Minibinder design against a gammaproteobacterial UPF0250 protein

This site asks a binder to cover aromatic and aliphatic side chains on a set of strands while also accommodating positive charges and the polar backbone of a glycine-rich loop. The target is the UPF0250 protein SAMN02949497_4546 from Gammaproteobacteria, or possibly one domain of it.

Target sequence: MSHASPLQFPCEFPIKAFGLDNGGFTQLVAEIARRHAPGLDDEAVTSRPSKGGKYLSVTLLIQAENQAQLDAIYRDLSACAEVVMAL

Starting minibinder, 93 residues: NSADDERLLRMLLRALIKMADMLEKGMSAEEVEKAMKPEVEEIYEFAKKSPKHEKVFEKFLEEAADILKGRLSIDEAHDRMDNLSDLLEKLNQ

Co-folded model of the target and the binder:
Amino acid sequence: MSHASPLQFPCEFPIKAFGLDNGGFTQLVAEIARRHAPGLDDEAVTSRPSKGGKYLSVTLLIQAENQAQLDAIYRDLSACAEVVMAL
Amino acid sequence: NSADDERLLRMLLRALIKMADMLEKGMSAEEVEKAMKPEVEEIYEFAKKSPKHEKVFEKFLEEAADILKGRLSIDEAHDRMDNLSDLLEKLNQ
Repeated sequence: MSHASPLQFPCEFPIKAFGLDNGGFTQLVAEIARRHAPGLDDEAVTSRPSKGGKYLSVTLLIQAENQAQLDAIYRDLSACAEVVMAL
Repeated sequence: NSADDERLLRMLLRALIKMADMLEKGMSAEEVEKAMKPEVEEIYEFAKKSPKHEKVFEKFLEEAADILKGRLSIDEAHDRMDNLSDLLEKLNQ
């Protein structure tokens, strides 16, 4: 599943995180990403509630400079209890 | 209890999103079923401990089958998760 073609950096890379909508999930996900991508604009952070509003998908449009940066973001998202899944 | 409810729902959300992602990446429904079998079995082992959770698990299997048959998108699978939460809330009443 993770055999994707090598990325050409710098590039625009979407990361999507899923969790319950607790009123602060979007901010939490954005804060995690900013540890490694401090220039992440507010406009690059969007969220989509599920049809019934109980779940939230947050999309982070990362201006990625290298693979290590992306790996660090995924690592921190995976360590976050509120993040159920990151793609 | 409410902690167990939340744990079940998190397991189900992860599974539905993972299935839809595999489909989006081009896996056949059969390949997805095979790949997901250990995770689905783990969810069942958790869910079988209460009749309430077993009912939600059975609904999850229906939703998963619909996702596979229709090759639903990640957004559609995400939306289907509310059906599982709604059933669980109804059973808690």

All structures here are computed, and every stated effect on binding comes from a calculated score rather than a measurement.

At the start, binder helix 1 lies against target Phe18, Tyr55, Val84, Met85 and Leu87. Helix 4 shares target Phe18 and Tyr55 and also meets Arg48 and the loop from Ser50 to Lys54. Every mutation is in the binder, and each trial is compared with the template, meaning the best design so far.

1. The mutations are Leu13 to Phe, Asp86 to Asn and Leu87 to Val. Leu13 rests on target Tyr55 and Val84, Asp86 forms a salt bridge with target Lys54, and binder Leu87 has no lasting target contact. The combination is predicted to boost binding and becomes the template. Phe13 additionally reaches target Phe18 and Gly19, and Asn86 hydrogen-bonds to Lys54. Binder Arg10 adds a hydrogen bond to the target's Val83 backbone, and binder Arg14 now leans on Val84. The ring may fill the interface better, though no mutation is tested separately.

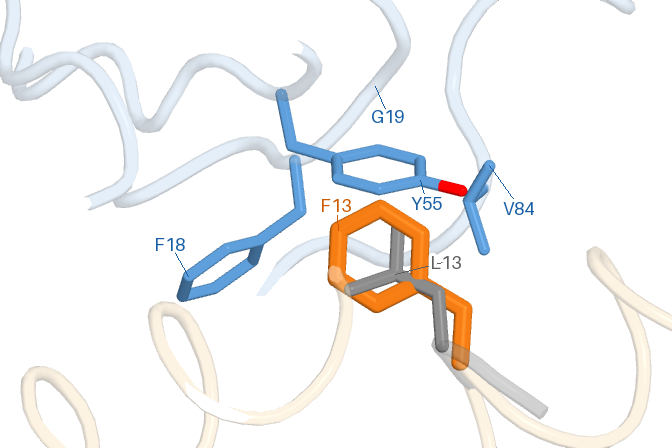
Leu13 to Phe, with the old side chain gray, the new one orange, and target Phe18, Gly19, Tyr55 and Val84 blue. Only one of the repeated predictions is pictured each time, with dashes for its possible hydrogen bonds; the text follows the consensus of the predictions, so the two can differ.

2. Arg14 to Ala shortens a side chain that lies across target Val84 and Met85 and hydrogen-bonds to the Val84 backbone. The result is a large predicted loss. Alanine only grazes these residues, so the missing packing and hydrogen bond are the likely cost.

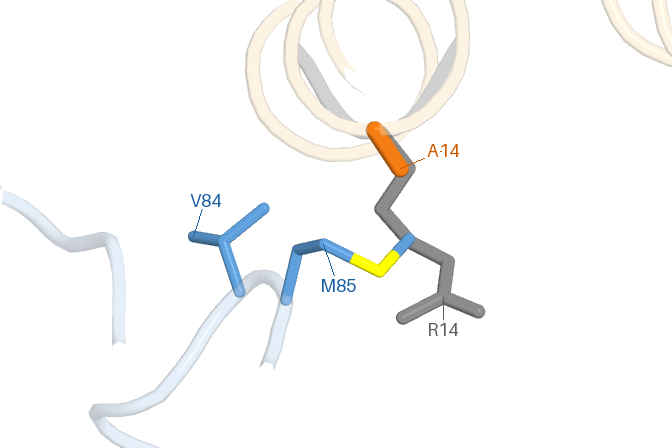
Arg14 to Ala, beside target Val84 and Met85.

3. Asp82 to Asn alters a residue that hydrogen-bonds to target Ser50 and the backbone of Lys51, Gly52 and Lys54. This is predicted to destabilize the complex greatly. Asparagine merely rests against Lys51, and binder Arg14 and Ser85 lose some packing. The loop probably needs a carboxylate to accept its hydrogen bonds, which a similarly sized amide cannot match.

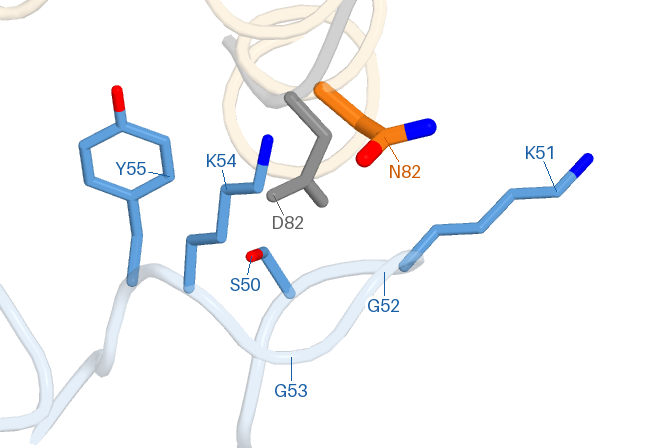
Asp82 to Asn, with target Ser50 through Tyr55.

4. Asp75 to Tyr replaces a salt-bridge partner of target Arg48. The variant is far inferior by the score and cannot be placed reliably on the target. Losing the charge pair or adding bulk could be responsible.

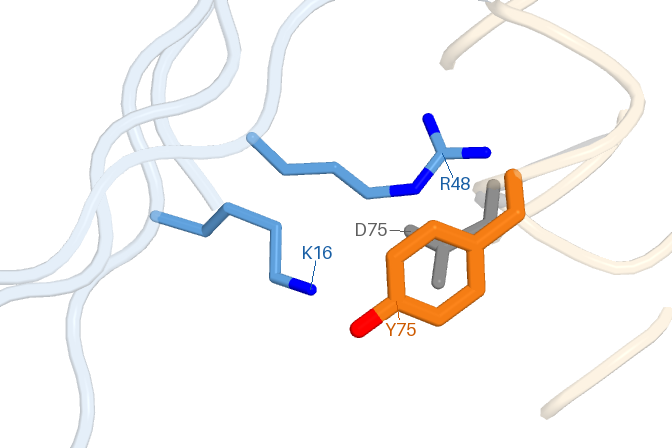
Asp75 to Tyr, overlaid on the template's pose, with target Lys16 and Arg48.

5. This trial combines Ile17 to Phe, Met81 to Phe and Asp82 to Leu. On the target, Ile17 touches Phe18, Met85 and Leu87, Met81 touches Tyr55, and Asp82 bonds to the loop. Predicted binding falls sharply, and no dependable arrangement emerges. Trial 3 makes the lost carboxylate a suspect, but the new rings may contribute.

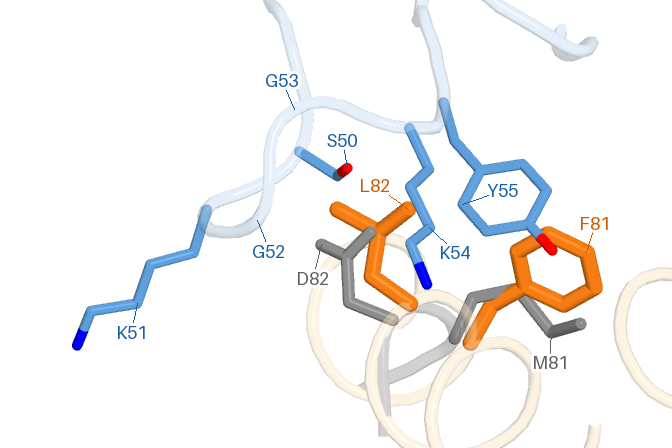
Asp82 to Leu and Met81 to Phe, overlaid on the template's pose, with target Ser50 through Tyr55.

6. Arg10 to Phe comes with Asp79 to Tyr and Met81 to Leu. Arg10 bonds to the backbone of target Ala81 and Val83, Asp79 engages target Arg48 and Lys51, and Met81 meets target Tyr55. The set is predicted to diminish binding severely. The geometry is uncertain, and lost polar anchors are a plausible but unisolated cause.

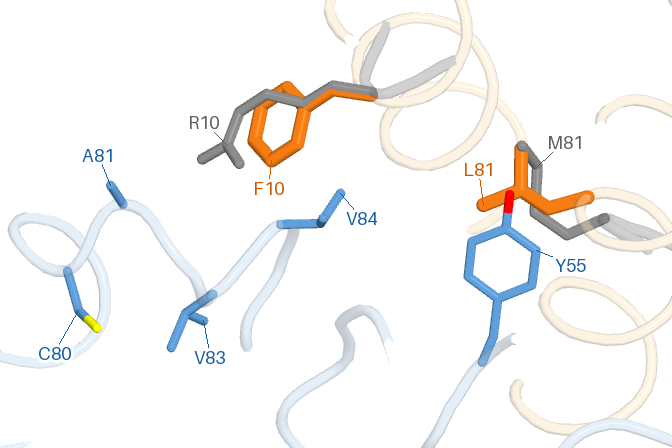
Arg10 to Phe and Met81 to Leu, overlaid on the template's pose, with target Tyr55, Ala81, Val83 and Val84.

7. Met81 to Tyr puts a ring where a flexible chain meets target Tyr55. A large predicted loss follows. Tyr81 still touches Tyr55, but binder Phe13 leaves target Gly19, binder Asp82 loses its bond to target Lys54, and binder Ser85 stops leaning on Tyr55. The extra bulk seems to displace its neighbours.

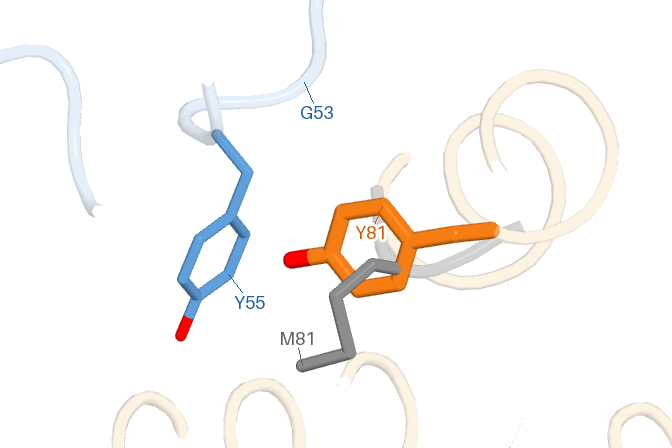
Met81 to Tyr, beside target Gly53 and Tyr55.

8. Arg14 to Tyr changes the residue spanning target Val84 and Met85. By the score, it is far inferior to the template. Tyrosine retains only Met85, and binder Asp82 loses its bond to the target's Lys51 backbone. As with alanine, giving up Val84 appears costly.

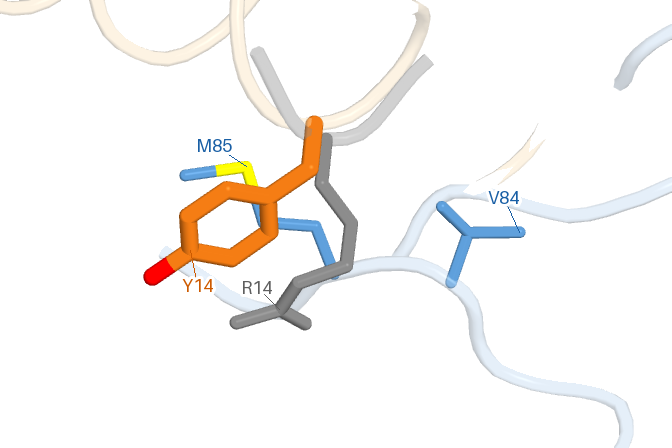
Arg14 to Tyr, beside target Val84 and Met85.

9. Asn86 to Tyr exchanges an amide that hydrogen-bonds to target Lys54. It is predicted to diminish binding. Tyrosine finds no lasting partner, while binder Arg10 and Phe13 lose hold of target Val83 and Gly19, respectively. A short polar group probably suits the lysine better.

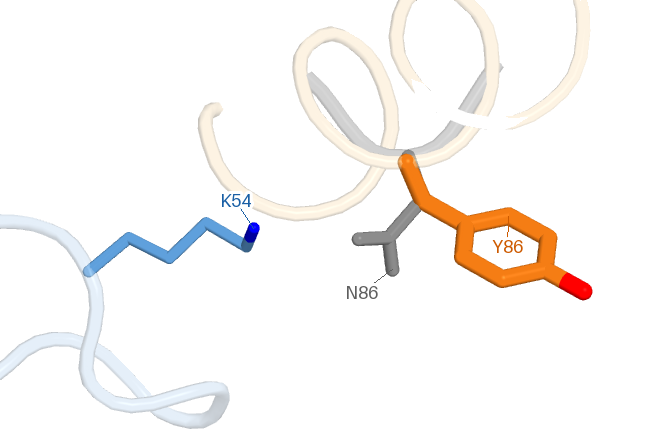
Asn86 to Tyr, with target Lys54.

10. Glu89 to Tyr replaces the acid paired with target Lys54. The mutation is predicted to destabilize the complex markedly, leaving the binder's placement unclear. The salt bridge may help secure this end of helix 4.

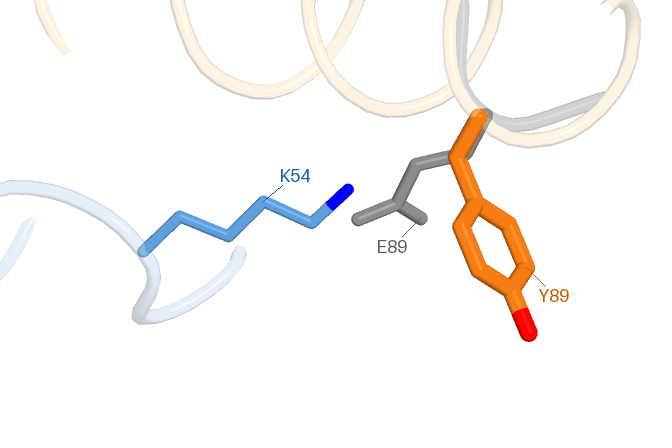
Glu89 to Tyr, overlaid on the template's pose, with target Lys54.

11. Met81 to Gln swaps the side chain against target Tyr55 for a polar one of similar length. The predicted loss is large, with no trustworthy structure to inspect. Burying an amide against the ring is probably unfavourable.

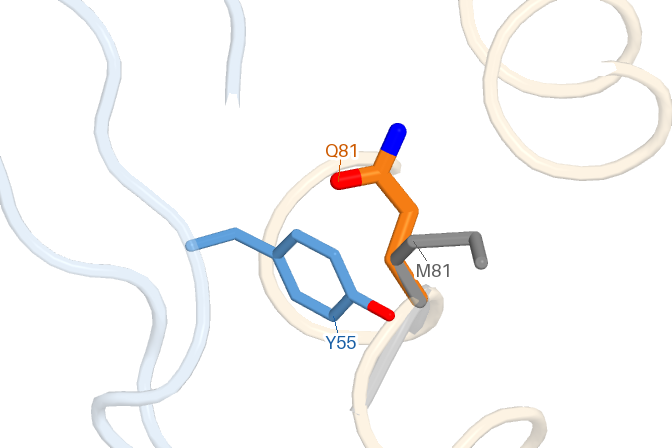
Met81 to Gln, overlaid on the template's pose, with target Tyr55.

12. Phe13 to Gln replaces the ring touching target Phe18, Gly19, Tyr55 and Val84. Modelled binding drops steeply, and the complex has no well-defined arrangement. This largely nonpolar patch likely needs a nonpolar partner.

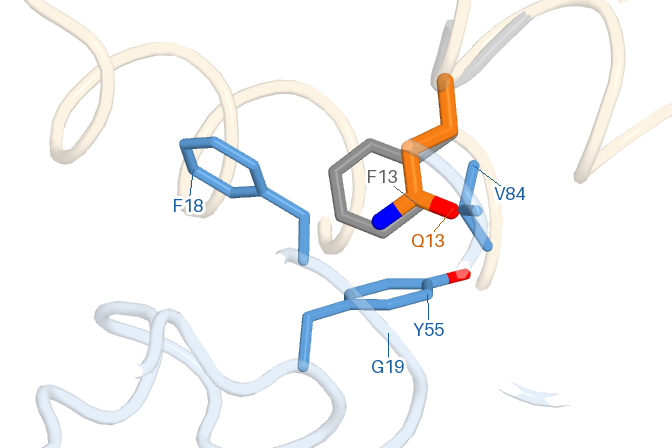
Phe13 to Gln, overlaid on the template's pose, with target Phe18, Gly19, Tyr55 and Val84.

13. Arg14 to Phe, Asp82 to Ser and Asn86 to Trp change partners of target Val84, the loop backbone and Lys54, respectively. The variant scores as far inferior. The binder sits differently, and none of the new residues keeps a consistent target contact. Removing hydrogen bonds from both helices may explain the shift.

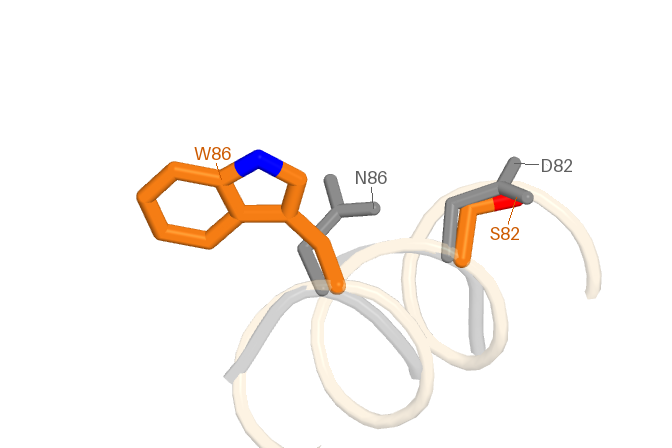
Asp82 to Ser and Asn86 to Trp, with the template overlaid on the variant's pose and no target residue drawn.

14. Asp21 to Arg reverses a charge next to target Leu87. This gives a predicted loss. Arginine still touches Leu87, so the contacts offer no explanation.

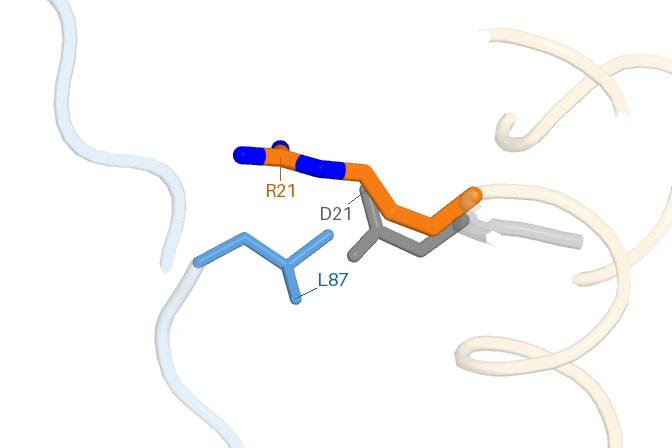
Asp21 to Arg, beside target Leu87.

15. Leu9 to Phe enlarges a residue that just brushes target Tyr55. The variant is inferior by the score. The ring makes no fuller contact, while binder Phe13 loses target Gly19 and binder Asp82 loses its bond to target Lys54, suggesting an indirect disturbance.

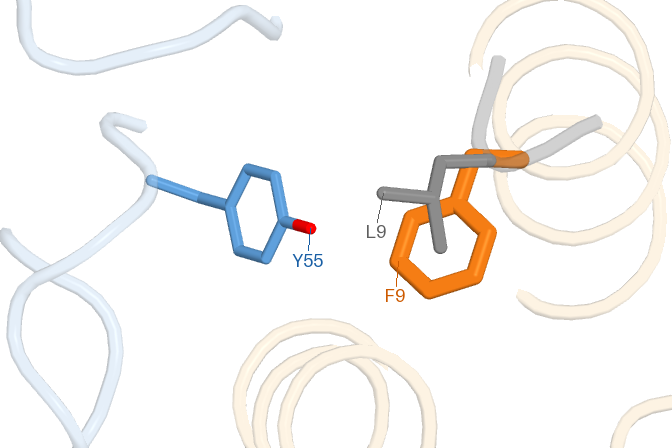
Leu9 to Phe, with target Tyr55.

16. The mutations are Arg10 to Glu, Phe13 to Trp and Lys18 to Ala. Arg10 bonds to target Ala81 and Val83, Phe13 covers the patch around target Phe18, and Lys18 lies on target Met85. They are predicted to diminish binding greatly. Trp13 adds target Leu20, but Glu10 keeps only packing against target Val84, and Ala18 scarcely reaches Met85. Binder His78 and Asp82 also lose bonds to target Arg48 and Lys54. These losses may outweigh the wider aromatic contact, though the individual effects are unknown.

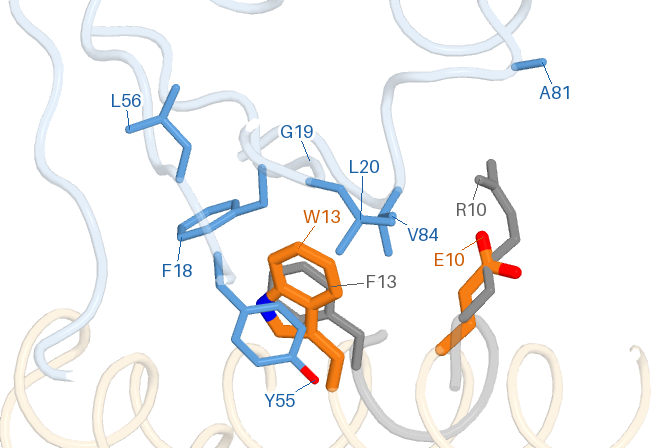
Phe13 to Trp and Arg10 to Glu, with target Phe18, Leu20, Tyr55, Ala81 and Val84.

17. Arg14 to Phe and Ile17 to Phe accompany His78 to Val. The first two positions together cover target Phe18, Val84, Met85 and Leu87. His78 sits among target Phe18, Ser50, Tyr55, Leu56 and Ser57 and hydrogen-bonds to Arg48. The outcome is a large predicted loss. Phe14 gives up Val84, Phe17 gives up Leu87, and Val78 reaches only Phe18 and Ser50. Binder Arg10 and Phe13 also lose packing, suggesting a generally poorer fit.

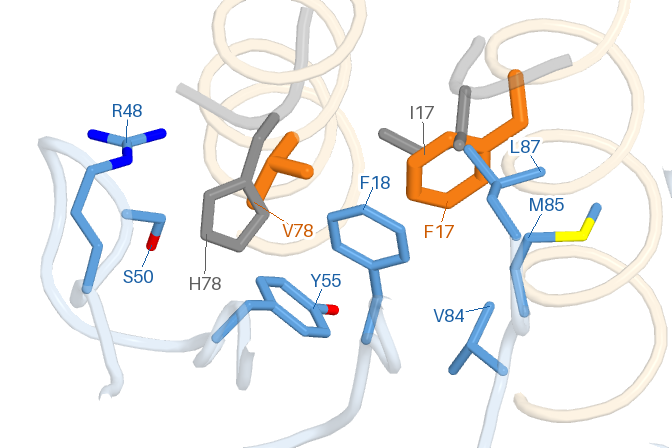
His78 to Val and Ile17 to Phe, with target Phe18, Arg48, Ser50, Tyr55, Met85 and Leu87.

18. Arg14 to Ile, Met81 to Leu and Glu89 to Gln alter partners of target Val84, Tyr55 and Lys54, respectively. Together they are predicted to destabilize the complex severely, and new contacts cannot be assigned reliably. Removing the backbone hydrogen bond and the salt bridge could both matter.

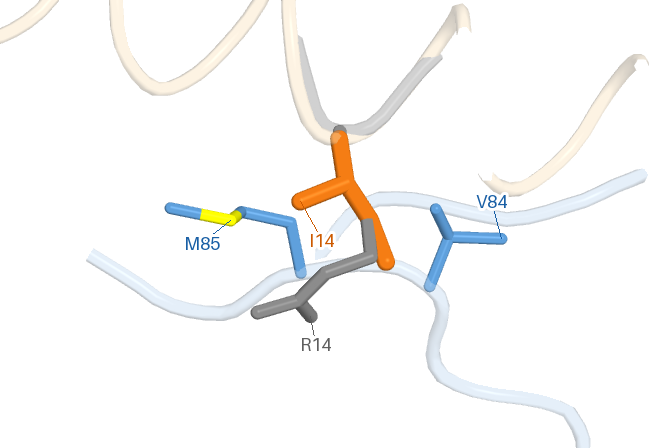
Arg14 to Ile, overlaid on the template's pose, with target Val84 and Met85.

19. His78 to Met replaces the ring that bonds to target Arg48 and touches Phe18, Ser50, Tyr55, Leu56 and Ser57. It is predicted to stabilize the complex and is carried forward. Methionine keeps those packing partners without the hydrogen bond. A flexible nonpolar chain may be easier to bury than histidine while offering the reach that valine lacks.

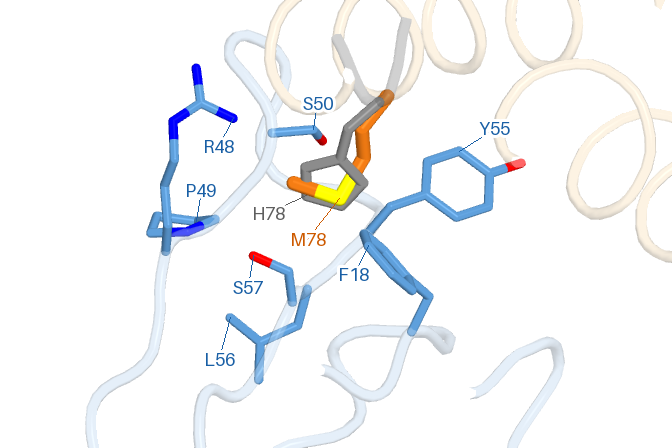
His78 to Met, with target Phe18, Arg48, Ser50, Tyr55, Leu56 and Ser57.

The best design overall carries Leu13 to Phe, His78 to Met, Asp86 to Asn and Leu87 to Val. It is far superior to the start by the score, and its interface is modelled with confidence.

Final sequence: NSADDERLLRMLFRALIKMADMLEKGMSAEEVEKAMKPEVEEIYEFAKKSPKHEKVFEKFLEEAADILKGRLSIDEAMDRMDNLSNVLEKLNQ

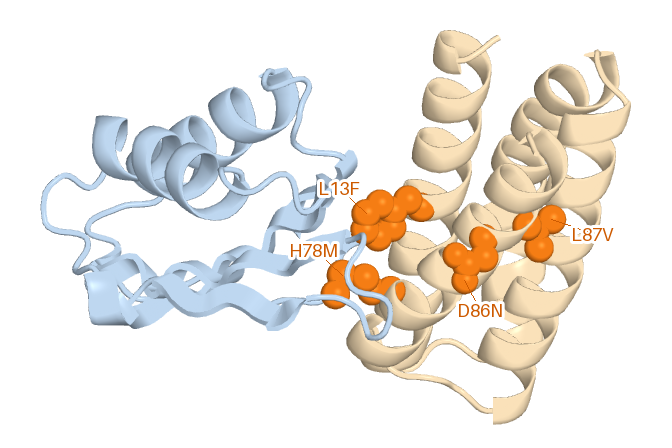
The final complex, with the target pale blue, the binder pale orange and side chains differing from the start as orange spheres.

The predictions favour a nonpolar centre over target Phe18 and Tyr55, built from binder Phe13, Met78 and Met81, with Ile17 and Ile74 alongside. Both shape and polarity seem to count: glutamine is disfavoured at binder positions 13 and 81, as is tyrosine at 81.

Around that centre, they favour specific polar partners. Binder Asp82 supplies a carboxylate to the target's loop, and binder Arg14 reaches the backbone of target Val84. Acids at binder positions 75 and 89 pair with target Arg48 and Lys54, and a small polar residue at 86 also serves the lysine. Binder Arg10 and Asp79 appear useful too, although they are changed only in combinations. The predictions argue against trading these anchors for aromatic bulk, enlarging binder Leu9 to Phe or putting arginine at binder position 21.